Researcher: The target is a DUF2917 domain-containing protein from Caenimonas sedimenti: MLRPMESINVKPNVTRWFAVNLAEGATEELPPAEGRMVVHCRTGALWITHDGDPRDVILDENESYLVDRRDRMMVHALRGSGLEIEVGAG

The starting binder is an antibody Fv: VH: QVQLKESGPDLVQPSQTLSLTCTVSGFPLTSRAVHWVRQPPGKGLEWVGTLFIDGRTSYNSALKSRLSISRDTSKNQVFLKLSSLETEDTAMYYCTRDNSNTDYYTNMLYWGQGTSVTVSS VL: DIQMTQTTSSLSASLGDRVTFSCRASQDIDGYLNWYQQKPDGTVKLLIFYASSLQSGVPSRFSGSGSGTDYSLTIANLEQEDFATYFCQQWSDYTATFGSGTKLEIK

Structure prediction before any mutation:
Amino acid sequence: MLRPMESINVKPNVTRWFAVNLAEGATEELPPAEGRMVVHCRTGALWITHDGDPRDVILDENESYLVDRRDRMMVHALRGSGLEIEVGAG
Amino acid sequence: QVQLKESGPDLVQPSQTLSLTCTVSGFPLTSRAVHWVRQPPGKGLEWVGTLFIDGRTSYNSALKSRLSISRDTSKNQVFLKLSSLETEDTAMYYCTRDNSNTDYYTNMLYWGQGTSVTVSS
Amino acid sequence: DIQMTQTTSSLSASLGDRVTFSCRASQDIDGYLNWYQQKPDGTVKLLIFYASSLQSGVPSRFSGSGSGTDYSLTIANLEQEDFATYFCQQWSDYTATFGSGTKLEIK
């Protein structure tokens, strides 16, 4: 996982962005964030699950999921996908 | 690819029932919530109600007693029925589709072009 | 029910200006606040969701901010296509409420 290293003086409201490309069928674990987390499907299609949550969140191109649980999140590419993850202070 | 199109009568009389259809394409109705939103002439947008992916509904409290939203998933159609019409129900009526398939937080990503309804004697 | 207030009904501005739209909720809505643009022809477009997340394809000159009851939409570097009406909308407890809208007019 590619997360920037936080410094002691990082302001709590700083938004961070991560770009990820997943080949069709690939799965990536995203760790929980303390604050706001949004998964943006920029291209392709994503299937998102959380540990202990029976819901399947499905995103098509240009759709977004406001992460609503702190449990471990898995992101699976239904097609070759480009996604961006927006993380901020809650 | 995602499209929504509203249809129905453009002129109805007070006390009658308005019947509108939203025909969708590019997604199955079991995968995304669909909303009805209206806008009286010269005024702002007003949420009418929502049909969720499992067929449950939620309605604007001011309209709830006169309102019914339903669907036919095999025809890709969502229906709006508004009974006991008043002149204040004159508006442009839009159907809209949700961003994701969750009902926890929703926002209206795709909009139809709208259909104009006039309630007049 | 939650009420959404946009007290300014219209704003005037010139190309290249920076403008800010305000929206206030009658109670804390925890950032569950969206912004929409309505063009004069009636077409409506989602700009911002969850207070500050930019919808795909929306230019970066648009930004949203706020928390609790007070929210703002800002357009930097105003362009011709930005003259439209802007609505805020909350979603909570399976219901939605729109603000009354603020029209942006060319000065």

Where do they meet?

Modeller: On target strands and loops around Arg36 to Arg42, Asp56 to Asp68, and Glu86. The heavy chain (HC) binds through CDR-H1 and CDR-H3, the light chain (LC) mainly through CDR-L2. Numbering is sequential along each chain, and residues without HC or LC are the target's. All structures and binding outcomes here are computed, not measured.

Researcher: What happens to binding with HC R32L, R97N and N99D plus LC F49W?

Modeller: It likely drops sharply, and no reliable pose emerges. HC Arg32 and Arg97 originally form salt bridges with Glu63, HC Asn99 hydrogen-bonds to the Ser64 backbone, and LC framework Phe49 rests against Val38, His40 and Ser64. Removing two positive charges and adding a negative one near Glu63 is a plausible cause, though no mutation is isolated.

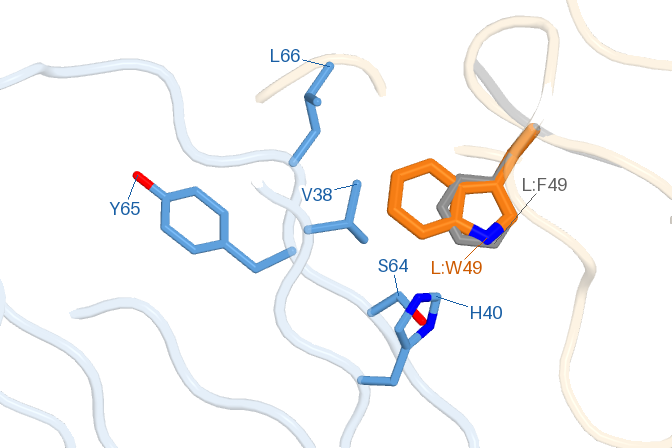
LC F49W overlaid on the earlier pose near Val38, His40 and Ser64, with the old side chain gray, the new orange and the target blue. These views use one predicted model apiece and draw its polar contacts as dashes; only those that persist from model to model count as bonds in the text.

Researcher: In which direction does LC Q55Y push binding?

Modeller: Steeply downward, in the prediction, with no dependable pose. LC Gln55 in CDR-L2 hydrogen-bonds to the Asn62 backbone, which a bulky, rigid ring probably cannot reproduce.

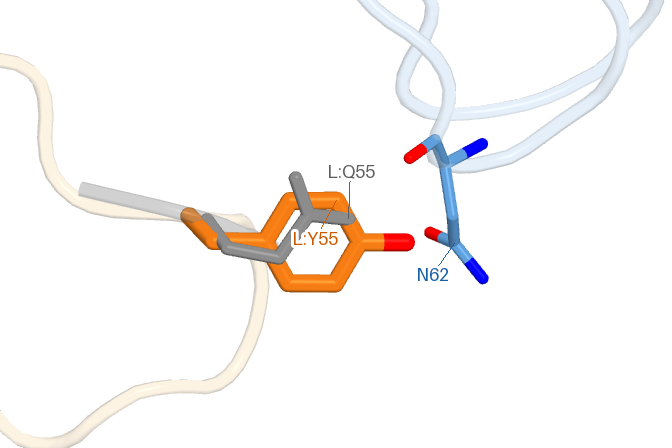
LC Q55Y overlaid on the earlier pose beside Asn62.

Researcher: Is HC Y110R with LC S52Y favourable or unfavourable?

Modeller: Unfavourable, as modelled. HC Tyr110 in CDR-H3 only grazes Glu61 and Glu63, while arginine forms a salt bridge with Glu63. LC position 52 trades its hydrogen bond to Arg36 for packing. That trade may outweigh the new bridge, but either mutation could be responsible.

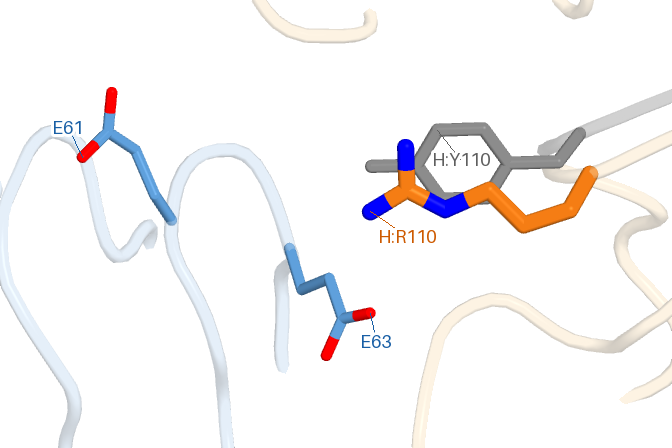
HC Y110R with Glu61 and Glu63.

Researcher: What does HC N107I do to binding?

Modeller: It is predicted to enhance it, and this variant becomes the baseline. Neither side chain holds a target contact, so the effect may come through the shape of CDR-H3. HC Asn99 gains packing on Glu63 and HC Asn101 gains contacts with Arg55 and Tyr65, while they lose their backbone bonds to Ser64 and Asp56 respectively.

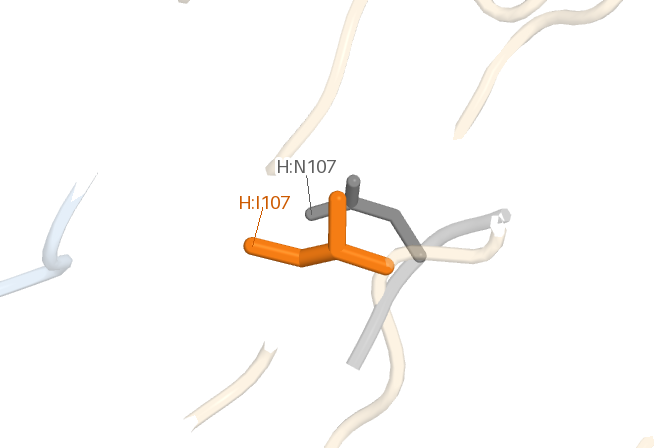
HC N107I, with no target residue close enough to draw.

Researcher: What happens to affinity with HC F52S, S100G, T102D and Y104F?

Modeller: Predicted affinity rises, and all four carry forward. HC positions 52 and 100 make no steady contact before or after. HC position 102 stops grazing Arg55 and Asp68, and HC Phe104 now brushes Asp68. Elsewhere, HC Asn99 regains its Ser64 bond and LC Tyr32 packs against Leu66, although HC Asn101 and Tyr105 lose contacts. Glycine may help CDR-H3 settle, but the credit cannot be divided.

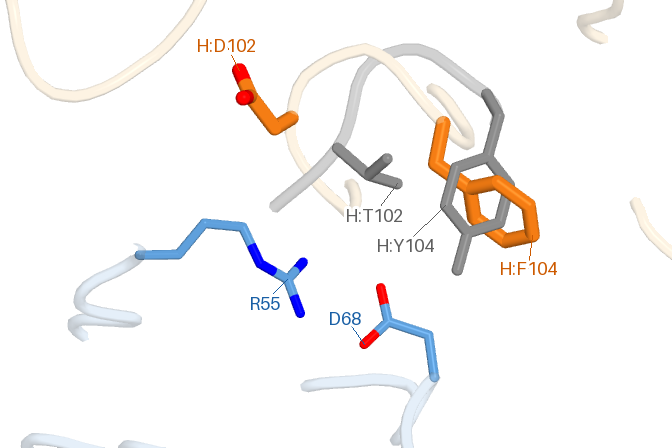
HC T102D and Y104F with Arg55 and Asp68.

Researcher: How does binding change with HC N99S, Y105F and I107S plus LC Y32R?

Modeller: It likely falls a long way, and the pose shifts. The shorter HC Ser99 loses the Ser64 bond and only skims Glu63. HC Tyr105 and LC Tyr32 both pack against Leu66, and neither replacement does. HC position 107 still makes no contact. LC Ser52 also releases Arg36, and gains such as an HC Asp102 salt bridge with Arg55 apparently cannot compensate.

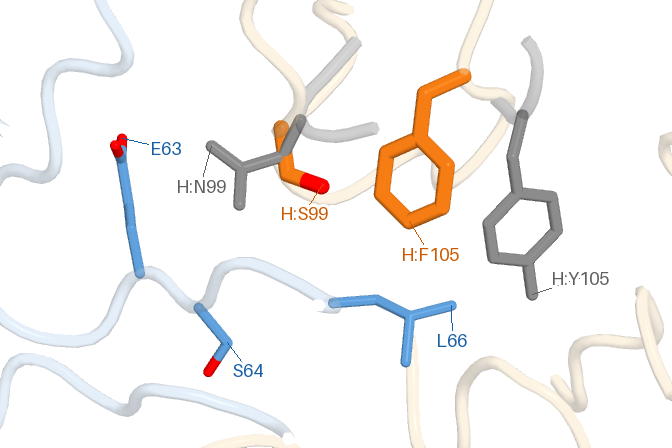
HC N99S and Y105F with Glu63, Ser64 and Leu66.

Researcher: Which way do HC S52F, R56K, N99S and D102T move binding?

Modeller: Downward, by prediction. The CDR-H2 positions, HC 52 and 56, stay out of contact, and the restored HC Thr102 packs against Arg55. HC Ser99 again lacks the Ser64 bond and the Glu63 packing. That repetition suggests asparagine's longer amide matters, without proving it.

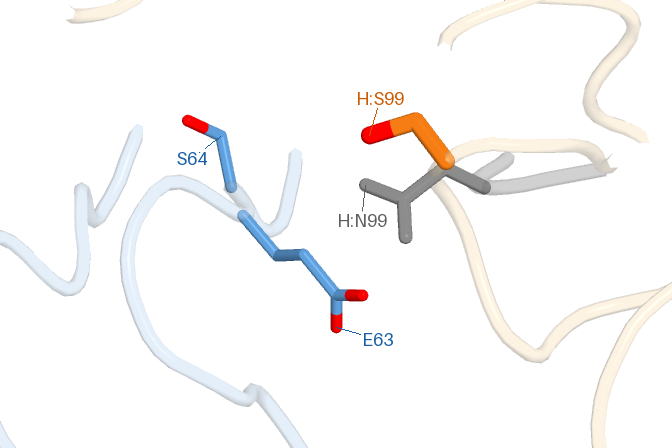
HC N99S with Glu63 and Ser64.

Researcher: Are HC Y105L and L109I with LC Y32N and S53D favourable?

Modeller: They are predicted to be strongly unfavourable, leaving no trustworthy pose. HC Leu109 only grazes the target, but both tyrosines lie against Leu66, and LC Ser53 hydrogen-bonds to Arg36 and Glu86. Smaller side chains may uncover Leu66, and aspartate may repel Glu86.

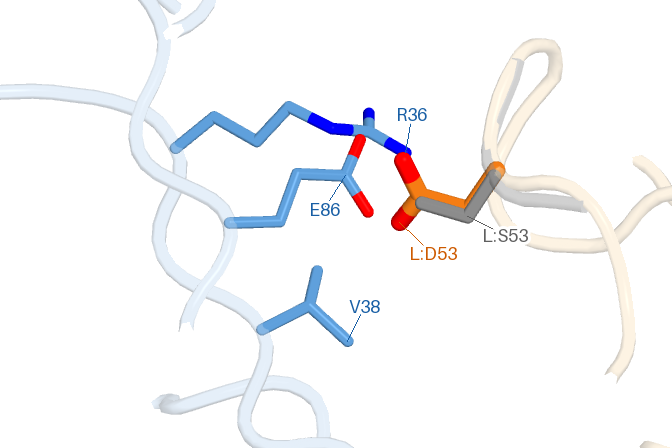
LC S53D overlaid on the earlier pose near Arg36, Val38 and Glu86.

Researcher: What do HC N99D, G100A, F104Y and I107V do?

Modeller: They are expected to impair binding severely, and no pose is convincing. Of these CDR-H3 residues, only HC Asn99 has firm contacts, with Glu63 and Ser64. Aspartate keeps its shape but swaps a hydrogen-bond donor for a negative charge beside Glu63. That makes it a suspect, although the others could alter the loop.

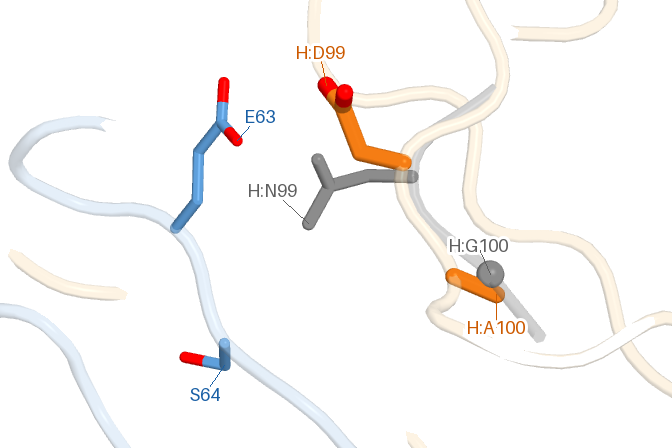
HC N99D and G100A overlaid on the earlier pose near Glu63 and Ser64.

Researcher: What happens to affinity with HC N99W and LC Q55N?

Modeller: Computed affinity falls sharply, without a credible pose. Both original amides bond to target backbone, at Ser64 and Asn62 respectively. Tryptophan may be too large for the first spot, and asparagine too short for the second.

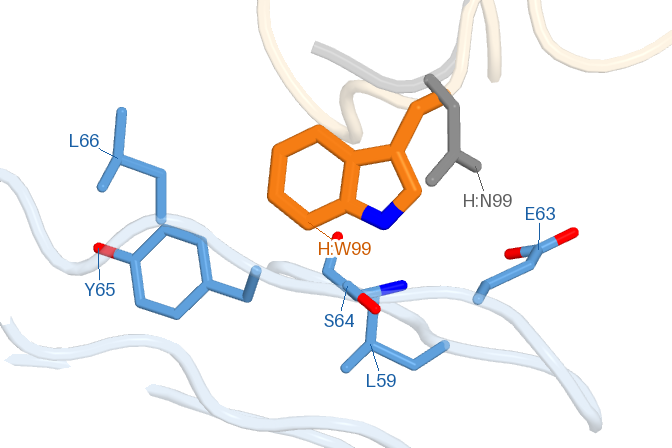
HC N99W overlaid on the earlier pose near Leu59 and Glu63 to Leu66.

Researcher: What happens to binding in the LC S52D variant?

Modeller: It likely goes down. Serine's hydrogen bond to Arg36 becomes a salt bridge, but the new carboxylate also sits near Glu86. Repulsion probably outweighs the attraction, so a neutral hydroxyl seems better suited.

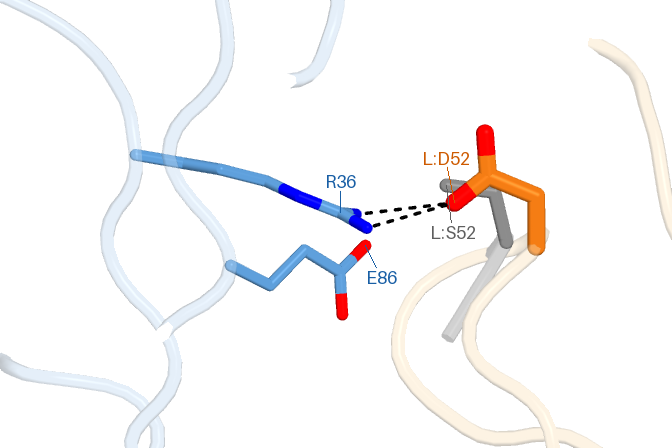
LC S52D with Arg36 and Glu86.

Researcher: In which direction do HC D98S and LC G31N push binding?

Modeller: Upward, as modelled, giving a new baseline. Neither original residue holds a contact; HC Ser98 now brushes Glu63, while LC Asn31 in CDR-L1 stays clear. The pose shifts, so HC Arg32 gains a salt bridge with Asp60, the HC Gly100 backbone bonds to Glu63, and HC Asn101 bonds to the Asp56 backbone. HC Tyr110 loses a bond to Glu63 and LC Tyr32 loosens from Leu66. Removing a negative charge near this acidic patch may help, though the pair is not separated.

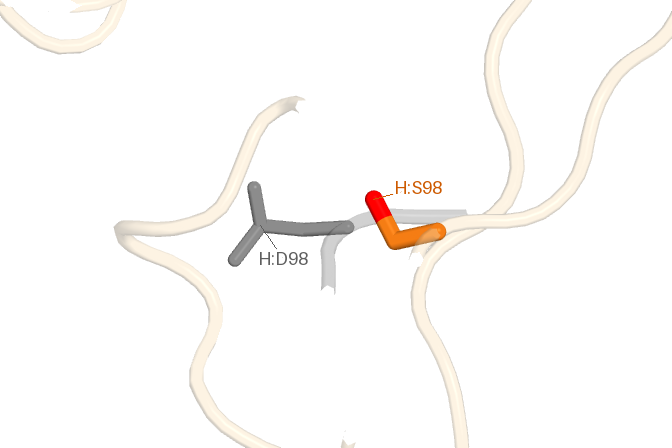
HC D98S, with no target residue close enough to draw.

Researcher: Are HC R56K, S58N and G100T with LC N31G favourable or unfavourable?

Modeller: Very unfavourable, in the prediction. Only HC position 100 touches the target, where threonine packs against Leu59 but lacks glycine's backbone bond to Glu63. LC Tyr50 also loses Val38. A branched side chain may distort the loop, although the other mutations could contribute.

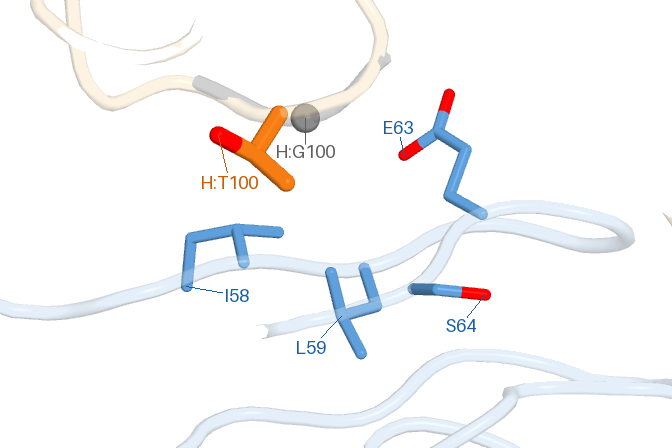
HC G100T with Ile58, Leu59, Glu63 and Ser64.

Researcher: What does LC S53K do to binding?

Modeller: It is predicted to impair it greatly, and the binder adopts a different pose. Serine's bonds to Arg36 and Glu86 vanish; lysine instead lies against Trp17 and pairs with Glu84, close to the like-charged Arg42. The original spot probably needs a small, neutral group that can serve both charges.

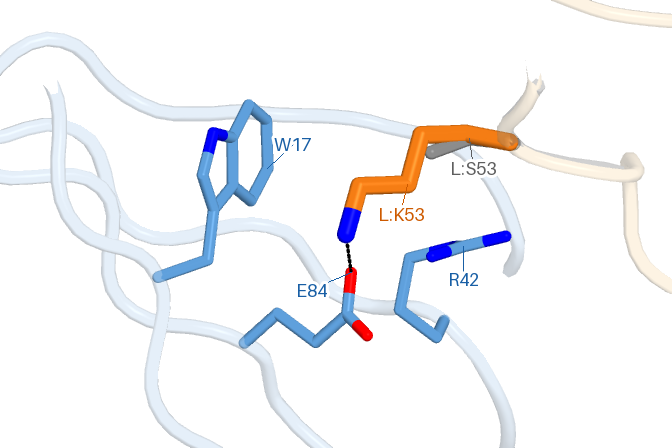
LC S53K with Trp17, Arg42 and Glu84, the old binder overlaid on the new pose.

Researcher: What happens to affinity with HC S98V and L109Y plus LC Y32L and Y50F?

Modeller: Predicted affinity falls steeply. HC Val98 still only brushes Glu63, while HC Tyr109 turns a glancing contact into backbone bonds with Asn62 and Ser64. However, LC Leu32 drifts off Leu66, and LC Phe50 keeps hydrophobic packing but loses tyrosine's contacts with Arg36. HC Tyr105 and LC Phe49 also release Leu66, and LC Ser56 releases Arg42. The local gain seems to come at the expense of the wider fit.

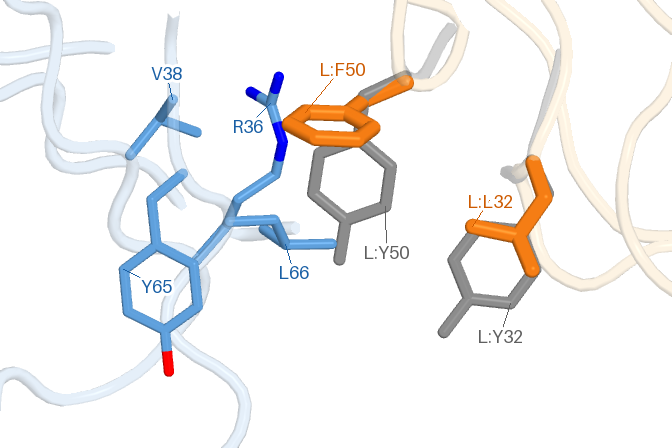
LC Y50F and Y32L with Arg36, Val38, Tyr65 and Leu66.

Researcher: How does binding respond to HC Y110D?

Modeller: It likely goes down. Tyrosine lightly touches Glu61 and Asn62, and aspartate holds no contact. Such slight contacts explain little; the ring may support CDR-H3, or the acidic patch may disfavour another negative charge.

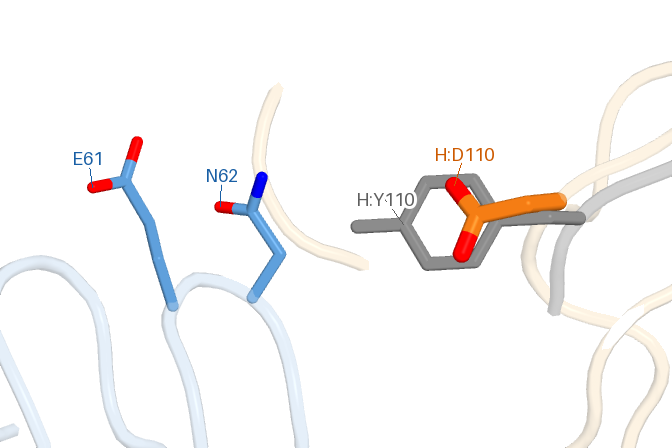
HC Y110D with Glu61 and Asn62.

Researcher: Which design comes out best?

Modeller: The one with HC F52S, D98S, S100G, T102D, Y104F and N107I plus LC G31N. It is predicted to bind far better than the start, with a confidently modelled interface: VH: QVQLKESGPDLVQPSQTLSLTCTVSGFPLTSRAVHWVRQPPGKGLEWVGTLSIDGRTSYNSALKSRLSISRDTSKNQVFLKLSSLETEDTAMYYCTRSNGNDDFYTIMLYWGQGTSVTVSS VL: DIQMTQTTSSLSASLGDRVTFSCRASQDIDNYLNWYQQKPDGTVKLLIFYASSLQSGVPSRFSGSGSGTDYSLTIANLEQEDFATYFCQQWSDYTATFGSGTKLEIK

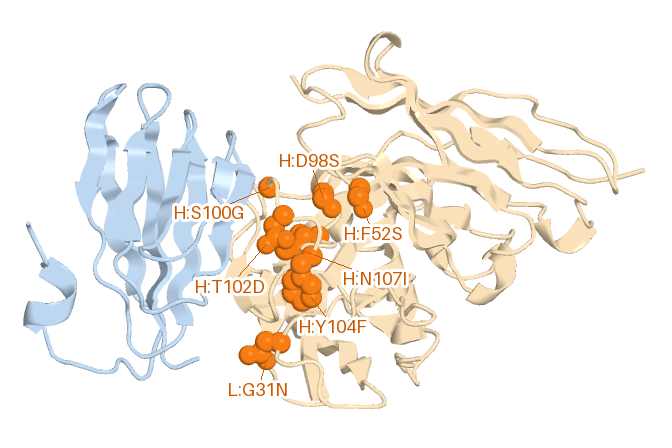
The final complex, with the target pale blue, the binder pale orange and the changed side chains as orange spheres.

Researcher: What does this target want from a binder?

Modeller: The predictions favour positive charge facing Asp60 and Glu63, supplied by HC Arg32 and Arg97, with HC Asp102 answering Arg55. They favour amides at HC 99, HC 101 and LC 55 to bond with target backbone, and glycine at HC 100. Aromatics at HC 105 and LC 49, 50 and 91 cover the patch around Val38 and Leu66, while small hydroxyls at LC 52, 53 and 56 meet Arg36, Glu86 and Arg42.

They disfavour charge at LC 52 or 53, bulk at LC 55, replacing HC Tyr110 and, less certainly, replacing HC Asn99. A new salt bridge alone guarantees nothing. The predicted gains come from changing residues with little direct contact, mostly in CDR-H3, while keeping the main contact residues.